# A minibinder for a Rhizobium tetratricopeptide repeat protein

The target is a tetratricopeptide repeat protein from Rhizobium.

Target sequence: MNAVGYYYQNGIGTKEDQTIARNWFQKAADAGSAAGALNLAWYYENGKDQDQAVAFQYYKKSAELNSASGRFALGRFYDDGLGTAVNRQEAIKWYLRAMDTGYNRAAYRLAFAYDATFSSDNAAENILLAMRQGDRQIADELKAFSPFTRTALKRSLLRRGLYNGPLDDEIDQPLKSALENYAMTYGG

Starting binder: MSELSKEQIVKIFAQAFKKLKKKGRKKERKDFIKGVARENGIEASSSGDTIYFFVDGKIIKLDLSKD

Here is the predicted structure of the unmutated complex.
């Protein structure tokens, strides 16, 4: 194990280092750099001078400059009301655009956002997609979804030939088995 | 672009993530960190609660399990 890894575990990076980085991120963002805007937004979300309203503005800038990570973060800000009012329709839009530009793990968020906007078929499909994207534990979180989404999930799995139980909202063993089979069959 | 070195960028990432309040899902945070690094031209991978950044022949580790 190298000394640099040990050094980071002991907590480095002073307030001065963060200020210098913020200034460079600002210059890059002003020059139209998607990465610069992304880094600046991340600094205001997570750095020493946290400000969610500023982070929102720069995630939006990075997303408009085609940053996949910026698009996912913008979706998350709309979904959770960070620096802006909650807007699940905007969240869904930006999550989808994030995946279109290479962000490979947005379906978990999409499943819940679709569920919250009463789009149960889309929610169900994104439960399955999230499992393929590596979020297999979403199958252990089905109680957090509406009865309509759970029923839609059973219908989707029935159409795929994986579910053979009742089309109700119960989290039954055939549903659990179908989800496990789906994950193994489609490589998630 | 950036006049900051990749190592300086990683230092800022490490400091910011070490001070995070651990809100949200670890898997989502790991993927986001790796995405941000990749958009800065920094190769990153993860194993368990550790993110590995590969910078100029060095490996920089960020352990997300520690407070």

Every structure and binding effect described here is a computed prediction, and none has been measured.

## The first helix and the start of the second

Trial 1 swaps A to I at position 16, in the binder's first helix, where the alanine rests against target N46. With the starting design as the baseline, the swap greatly raises predicted affinity. The isoleucine keeps N46 and also reaches target W42, Y43 and G47, so it probably fills space that a methyl group leaves open. Although binder D31 loses its salt bridge to target R105, this design becomes the reference, the best so far and the basis for further swaps.

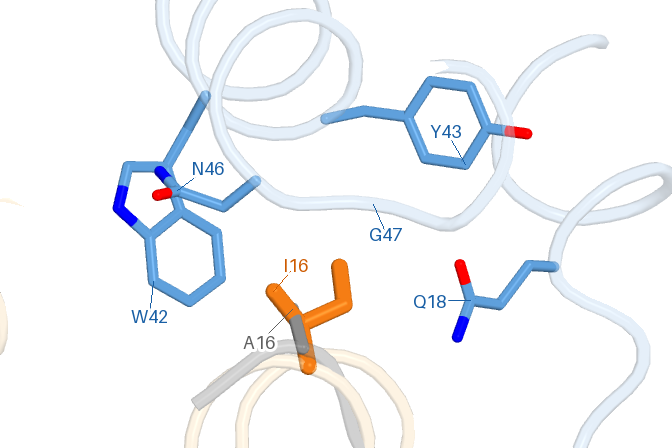
A to I at position 16 beside target Q18, W42, Y43, N46 and G47, with the old side chain gray, the new one orange and target residues blue. Here and below, any dashes link polar atoms that lie close in one sampled model; the discussion ignores those that don't recur across predictions.

Trial 2 swaps K to L at position 27, in the second helix. The lysine lies against target G134 and D135, hydrogen bonds to the Q133 backbone and sits near the similarly charged R105. Next to the reference, the variant is predicted to bind about equally well. Leucine touches R105 and D135, and binder D31 regains its salt bridge, so relief of repulsion may offset the lost hydrogen bond. K27 stays.

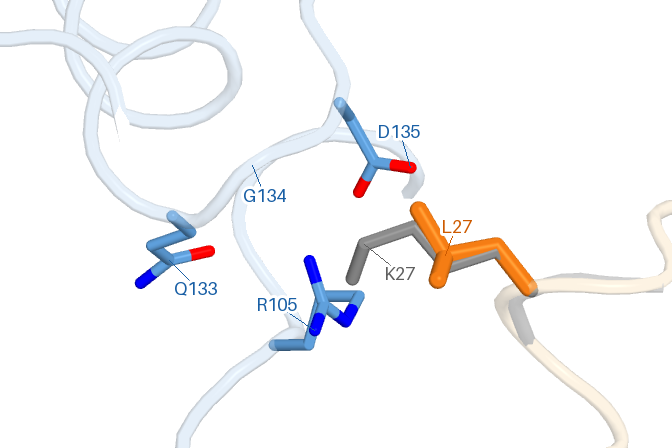
K to L at position 27, with target R105, Q133, G134 and D135.

Trial 3 swaps L to E at position 20, a loop residue that leans on target N46. Given this swap, the binder will likely bind no differently. Glutamate only grazes N46, which suggests that the leucine's contact is worth little. The reference is unchanged.

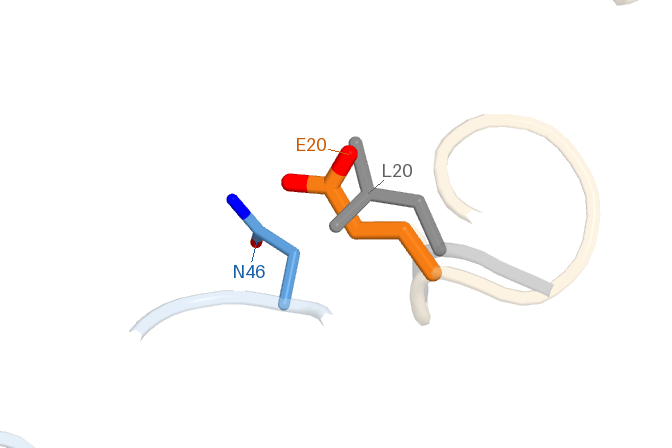
L to E at position 20, with target N46.

## The hydrophobic face of the second helix

Trial 4 swaps F to W at position 32. The phenylalanine sits among target Y59, S69, F72, A73 and Y103, and its backbone hydrogen bonds to Y103. If you make this swap, predicted binding drops sharply. The variant cannot be placed reliably on the target, so there are no new contacts to interpret. Plausibly the indole is too bulky for a pocket that fits a phenyl ring. F32 stays.

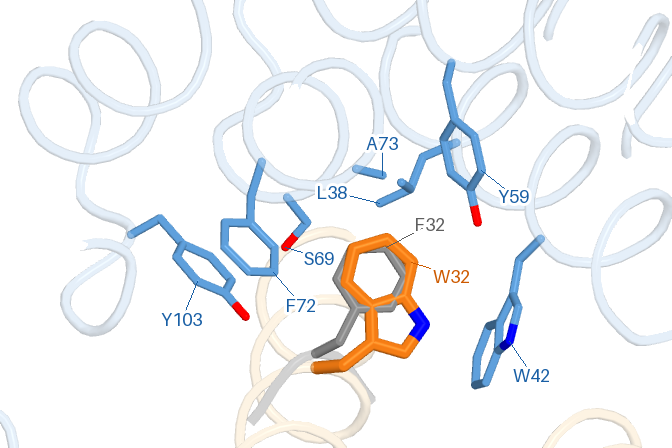
F to W at position 32, with target residues including Y59, S69, F72, A73 and Y103.

Trial 5 swaps V to M at position 36, a turn further along, where valine touches target L38. This swap is predicted to help binding. Methionine keeps L38 and extends to target W42, which binder F13, I16 and F17 already contact. The longer, flexible side chain probably completes more of the nonpolar cover around that tryptophan. M36 joins the reference.

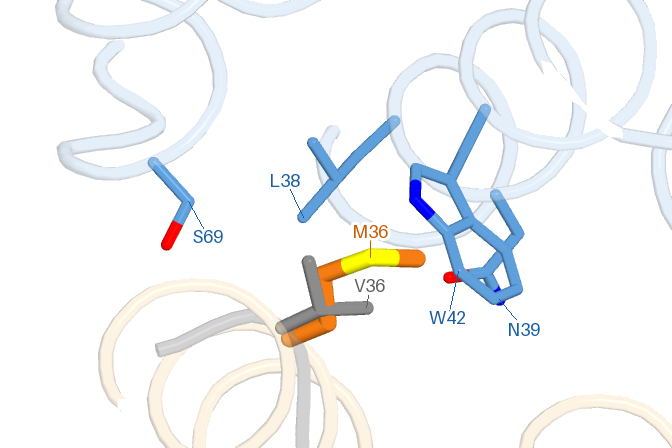
V to M at position 36, with target L38, N39, W42 and S69.

## The loops and the edges of the interface

Trial 6 examines E to A at position 3, where the binder's N-terminal loop lies against target W24. Modelled binding is essentially unaffected. Alanine still meets W24, although binder M1 loses its contact there, so the carboxylate appears dispensable. The swap is not kept.

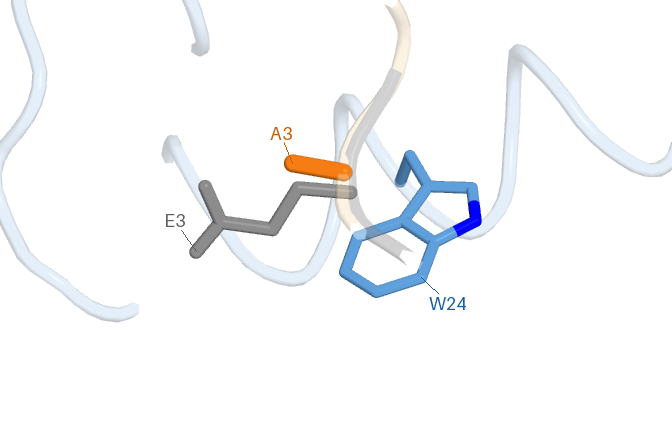
E to A at position 3, with target W24.

Trial 7 combines L to S at position 20 with F to Y at position 54. The leucine touches target N46, while the phenylalanine, on the binder's second strand, has no lasting contact with the target. Against the reference, the pair raises predicted affinity.

Serine still meets N46, and tyrosine also stays out of the interface. Elsewhere, binder K27 gains a salt bridge to target D135 and gives up hydrogen bonds to G134 and Q137. These contacts offer no clear explanation, and neither swap can be credited alone. Both are carried forward.

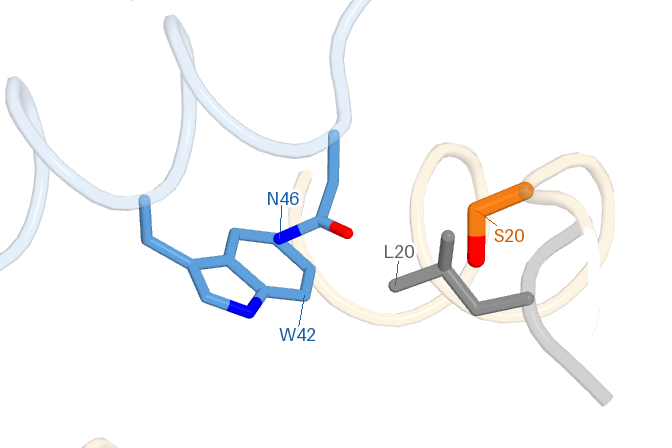
L to S at position 20, with target W42 and N46.

Trial 8 swaps K to R at position 27. The lysine now pairs with target D135, touches G134 and hydrogen bonds to the Q133 backbone, still close to R105. The variant is expected to bind about as well as the reference. Arginine keeps the salt bridge and lies against R105, presumably preserving a similar balance of attraction and repulsion. Lysine is retained.

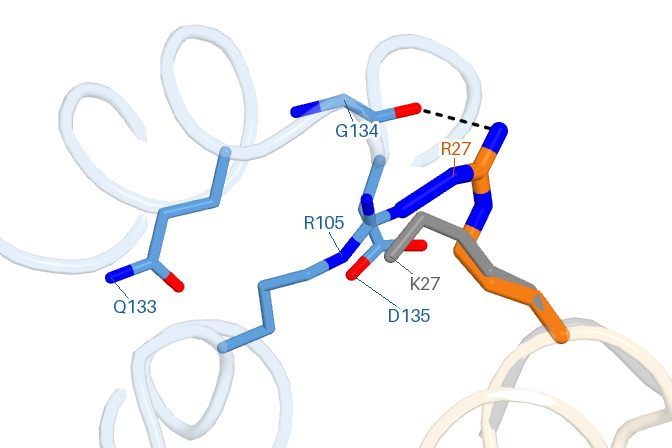
K to R at position 27, with target R105, Q133, G134 and D135.

Trial 9 swaps K to R at position 23, a loop residue with no persistent target contact. With this swap, the binder is predicted to bind far worse. Arginine finds no stable partner either, but the binder shifts on the target: its Q15 leaves target T14, its I33 leaves target W42, and its K27 loses the salt bridge to D135. Local contacts do not explain why so conservative a swap moves the binder. K23 stays.

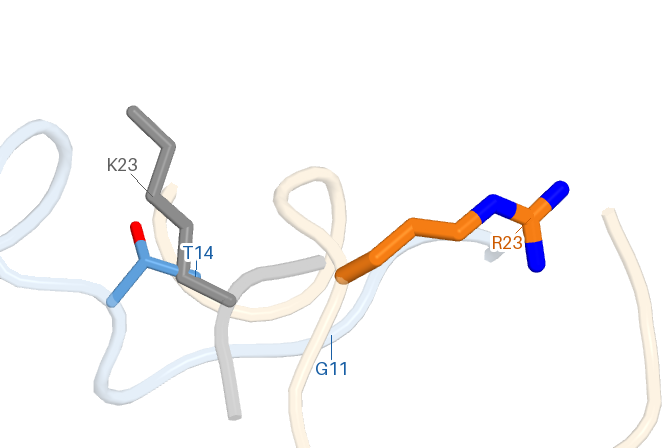
K to R at position 23, with the old binder laid onto the new pose and target G11 and T14 drawn.

Trial 10 swaps E to K at position 3, reversing the charge of the residue resting on target W24. If you make this swap, computed binding stays put. Lysine only brushes W24. Together with the alanine result, this suggests that neither charge nor close contact matters much here. E3 remains.

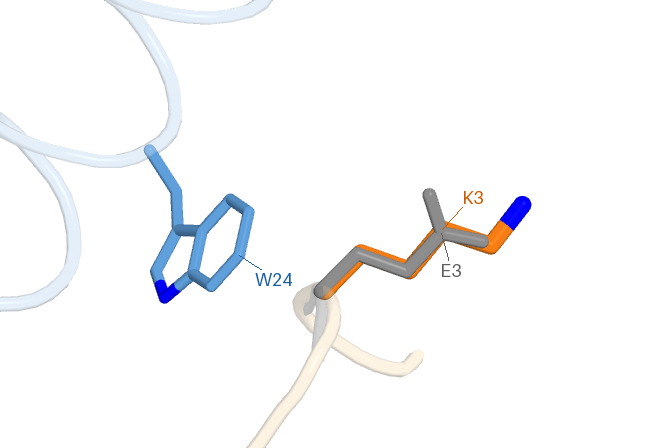
E to K at position 3, with target W24.

## The aromatic rings around target W42

Trial 11 swaps F to Y at position 17, where the first helix presents a ring to target W42. The swap helps modelled binding. Tyrosine keeps the same partner, and its hydroxyl shows no hydrogen bond to the target. Among several changes elsewhere, binder K11 meets target Y8 and binder D31 pairs with target R105 again, so the benefit may be indirect. Y17 enters the reference.

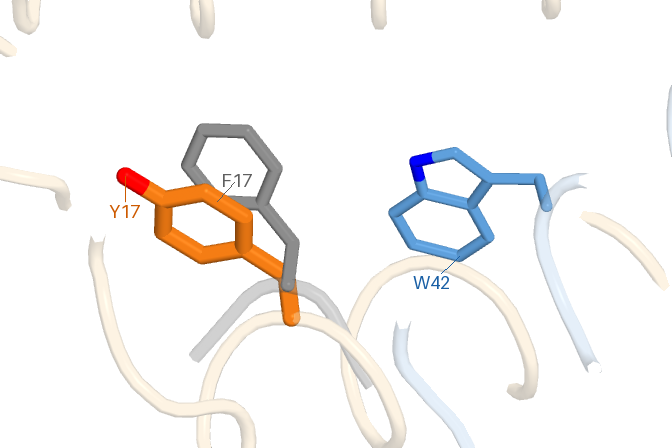
F to Y at position 17, with target W42.

Trial 12 examines F to S at position 32, whose ring now contacts target W42 as well as Y59, S69, F72, A73 and Y103. Predicted binding is greatly diminished. Serine makes only glancing contact with W42 and Y103, the binder shifts, and its E39 loses a hydrogen bond to target S69. The pocket is probably left largely empty. With tryptophan also faring badly, the site seems to need a hydrophobic group of about phenylalanine's size and shape. F32 is retained.

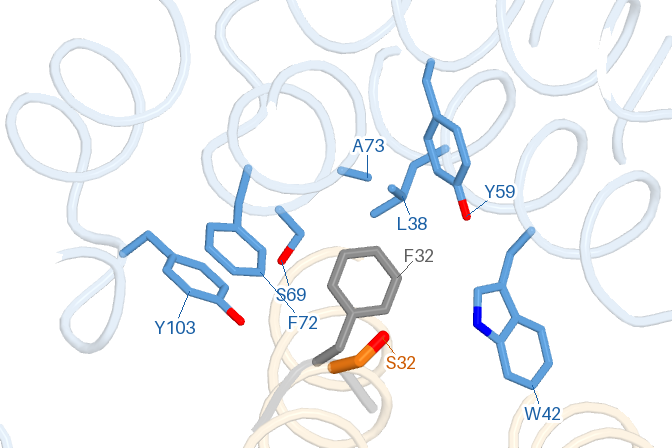
F to S at position 32, with target residues including W42, Y59, S69, F72 and Y103.

## The N terminus and the flanks of the helices

Trial 13 swaps S to E at position 2, which only skims target W24. Predicted affinity stays at about the level of the reference. Glutamate is just as loosely engaged, and binder K11 and A14 lose contact with target Y8 at no evident cost. The position is probably too peripheral to matter much, and S2 stays.

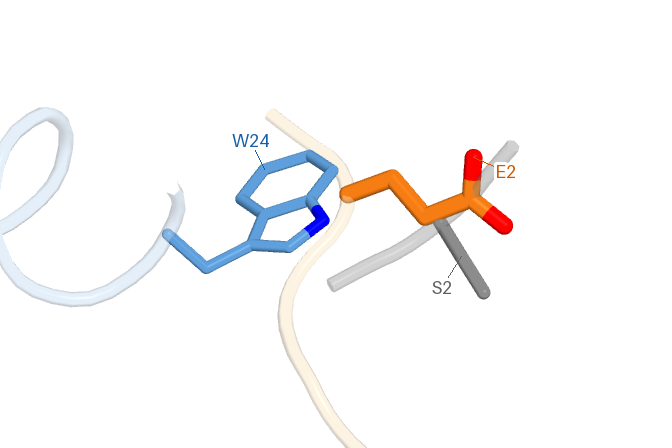
S to E at position 2, with target W24.

Trial 14 swaps K to A at position 27, where lysine now hydrogen bonds to the backbone of target G134 and remains near R105. Next to the reference, the variant is predicted to bind equally well. Alanine scarcely reaches target R105 and D135. Since leucine, arginine and alanine all match lysine, this side chain seems to contribute little on balance. The swap is set aside.

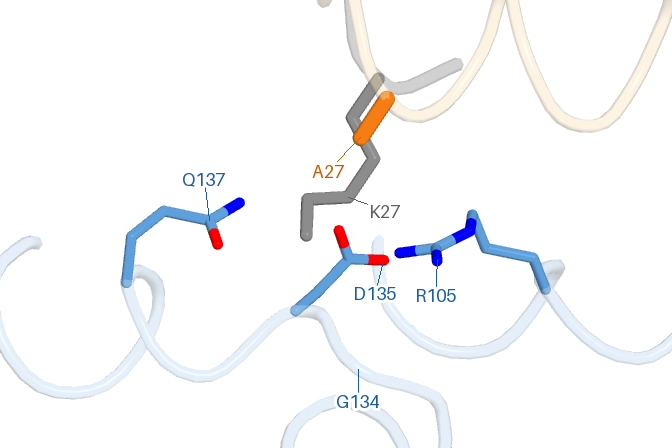
K to A at position 27, with target R105, G134, D135 and Q137.

Trial 15 swaps Q to D at position 15, in the first helix. The glutamine touches target G13 and Q18 and hydrogen bonds to the T14 backbone. Given aspartate, the binder will likely bind much as before. The shorter side chain rests on T14 and hydrogen bonds to Q18, apparently an even trade of polar contacts. Q15 stays.

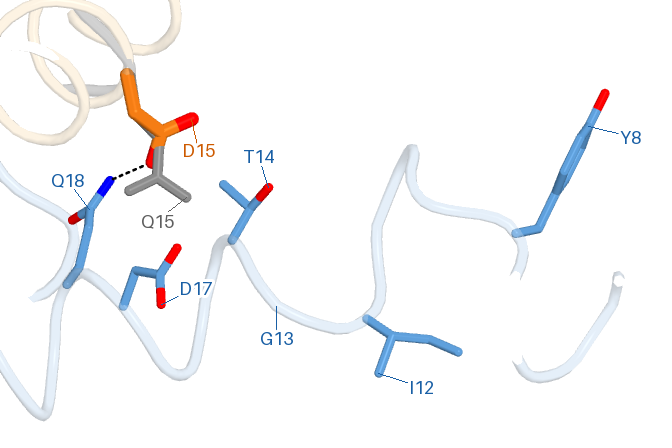
Q to D at position 15, with target residues including G13, T14, D17 and Q18.

Trial 16 swaps M to Q at position 1, which has only marginal contact with target W24. Make this swap and predicted binding holds steady. Glutamine is equally detached, as one might expect at a loosely held chain end. The reference keeps M1.

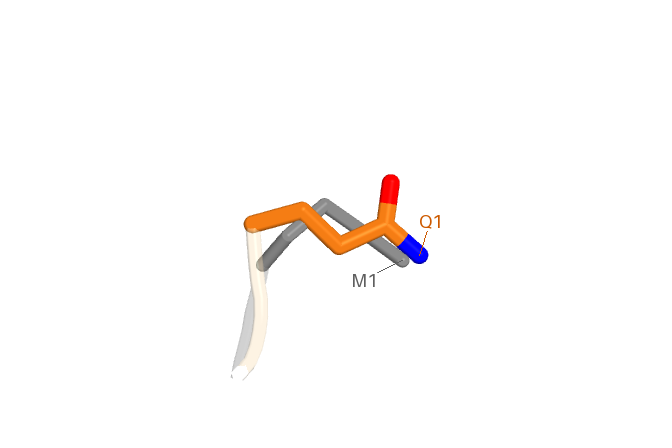
M to Q at position 1, with no target residue near enough to be drawn.

Trial 17 combines I to A at position 12 with F to Y at position 13. The binder's isoleucine lies against target D17 and A21, and its phenylalanine against target N39 and W42. Together the swaps neither help nor hurt computed binding.

Alanine hardly reaches target A21 and F25, while tyrosine keeps the ring's contacts and adds a hydrogen bond to N39. A loss at one site may cancel a gain at the other, or both swaps may be neutral. Neither is carried forward.

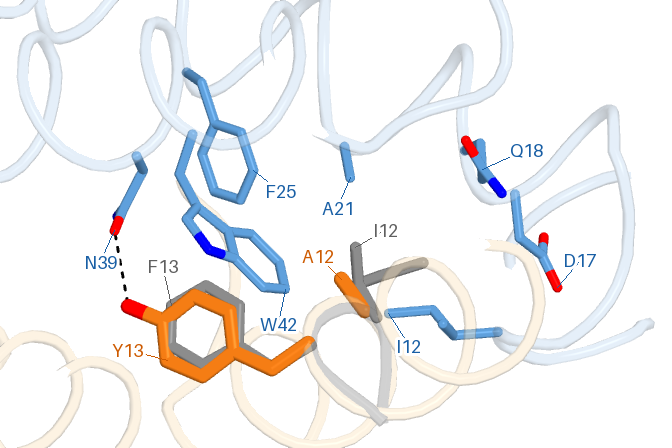
I to A at position 12 and F to Y at position 13, with target residues including D17, A21, F25, N39 and W42.

Trial 18 examines Q to S at position 15, replacing the glutamine that engages target G13, T14 and Q18. Predicted binding is about the same. Serine retains just a faint contact with Q18, so, taken with the aspartate result, the polar contacts here seem to add little. The reference stands.

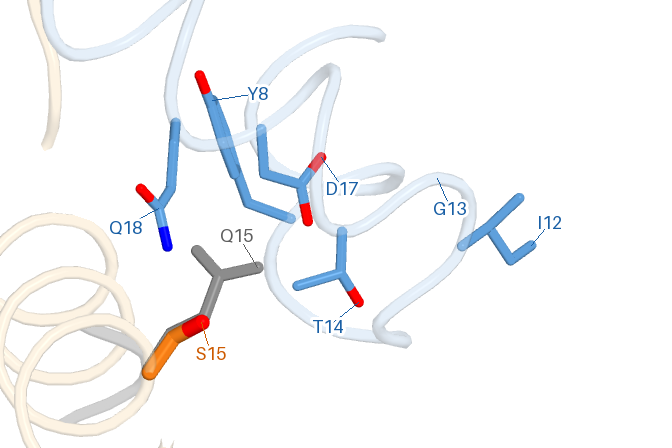
Q to S at position 15, with target residues including G13, T14, D17 and Q18.

## The whole interface

The best design is the one from trial 11. It carries A to I at position 16, F to Y at 17, L to S at 20, V to M at 36 and F to Y at 54. It is predicted to bind far better than the starting design, and its interface is modelled with confidence.

Final binder: MSELSKEQIVKIFAQIYKKSKKKGRKKERKDFIKGMARENGIEASSSGDTIYFYVDGKIIKLDLSKD

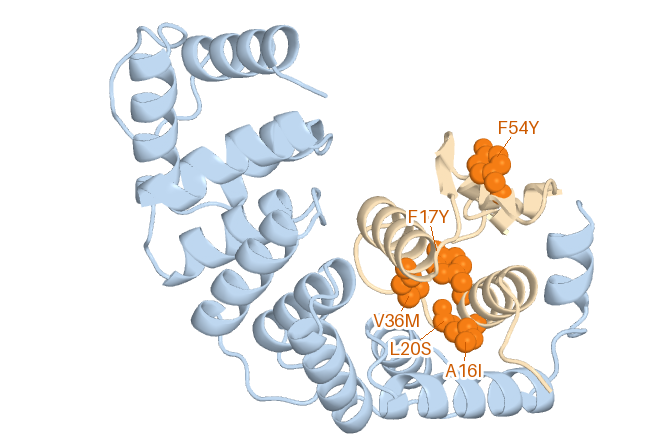
The whole final complex, with the target pale blue, the binder pale orange and side chains that differ from the start as orange spheres.

The predictions favor a binder that surrounds target W42 with hydrophobic side chains from both helices. Isoleucine at 16 gives the largest gain, and methionine at 36 adds to it, each reaching W42 where a shorter residue does not. Aromatic rings at 13 and 17 complete the cluster, with tyrosine preferred at 17. At 32, phenylalanine suits the pocket lined by target Y59, F72 and Y103.

In the model, binder L4 also lies against target A21, W24 and F25. Binder R25, E28 and D31 form salt bridges with target D135, R109 and R105, respectively, and binder E39 hydrogen bonds to target S67 and S69. No trial tests these binder positions, so their importance is uncertain. Serine at 20 and tyrosine at 54 are supported only as a pair.

Binder positions 1, 2, 3, 15 and 27 tolerate the swaps tried but gain nothing from them. The predictions argue against a bulkier ring or a small polar residue at 32, and against arginine at 23, where a swap outside the contact surface is enough to shift the modelled binder.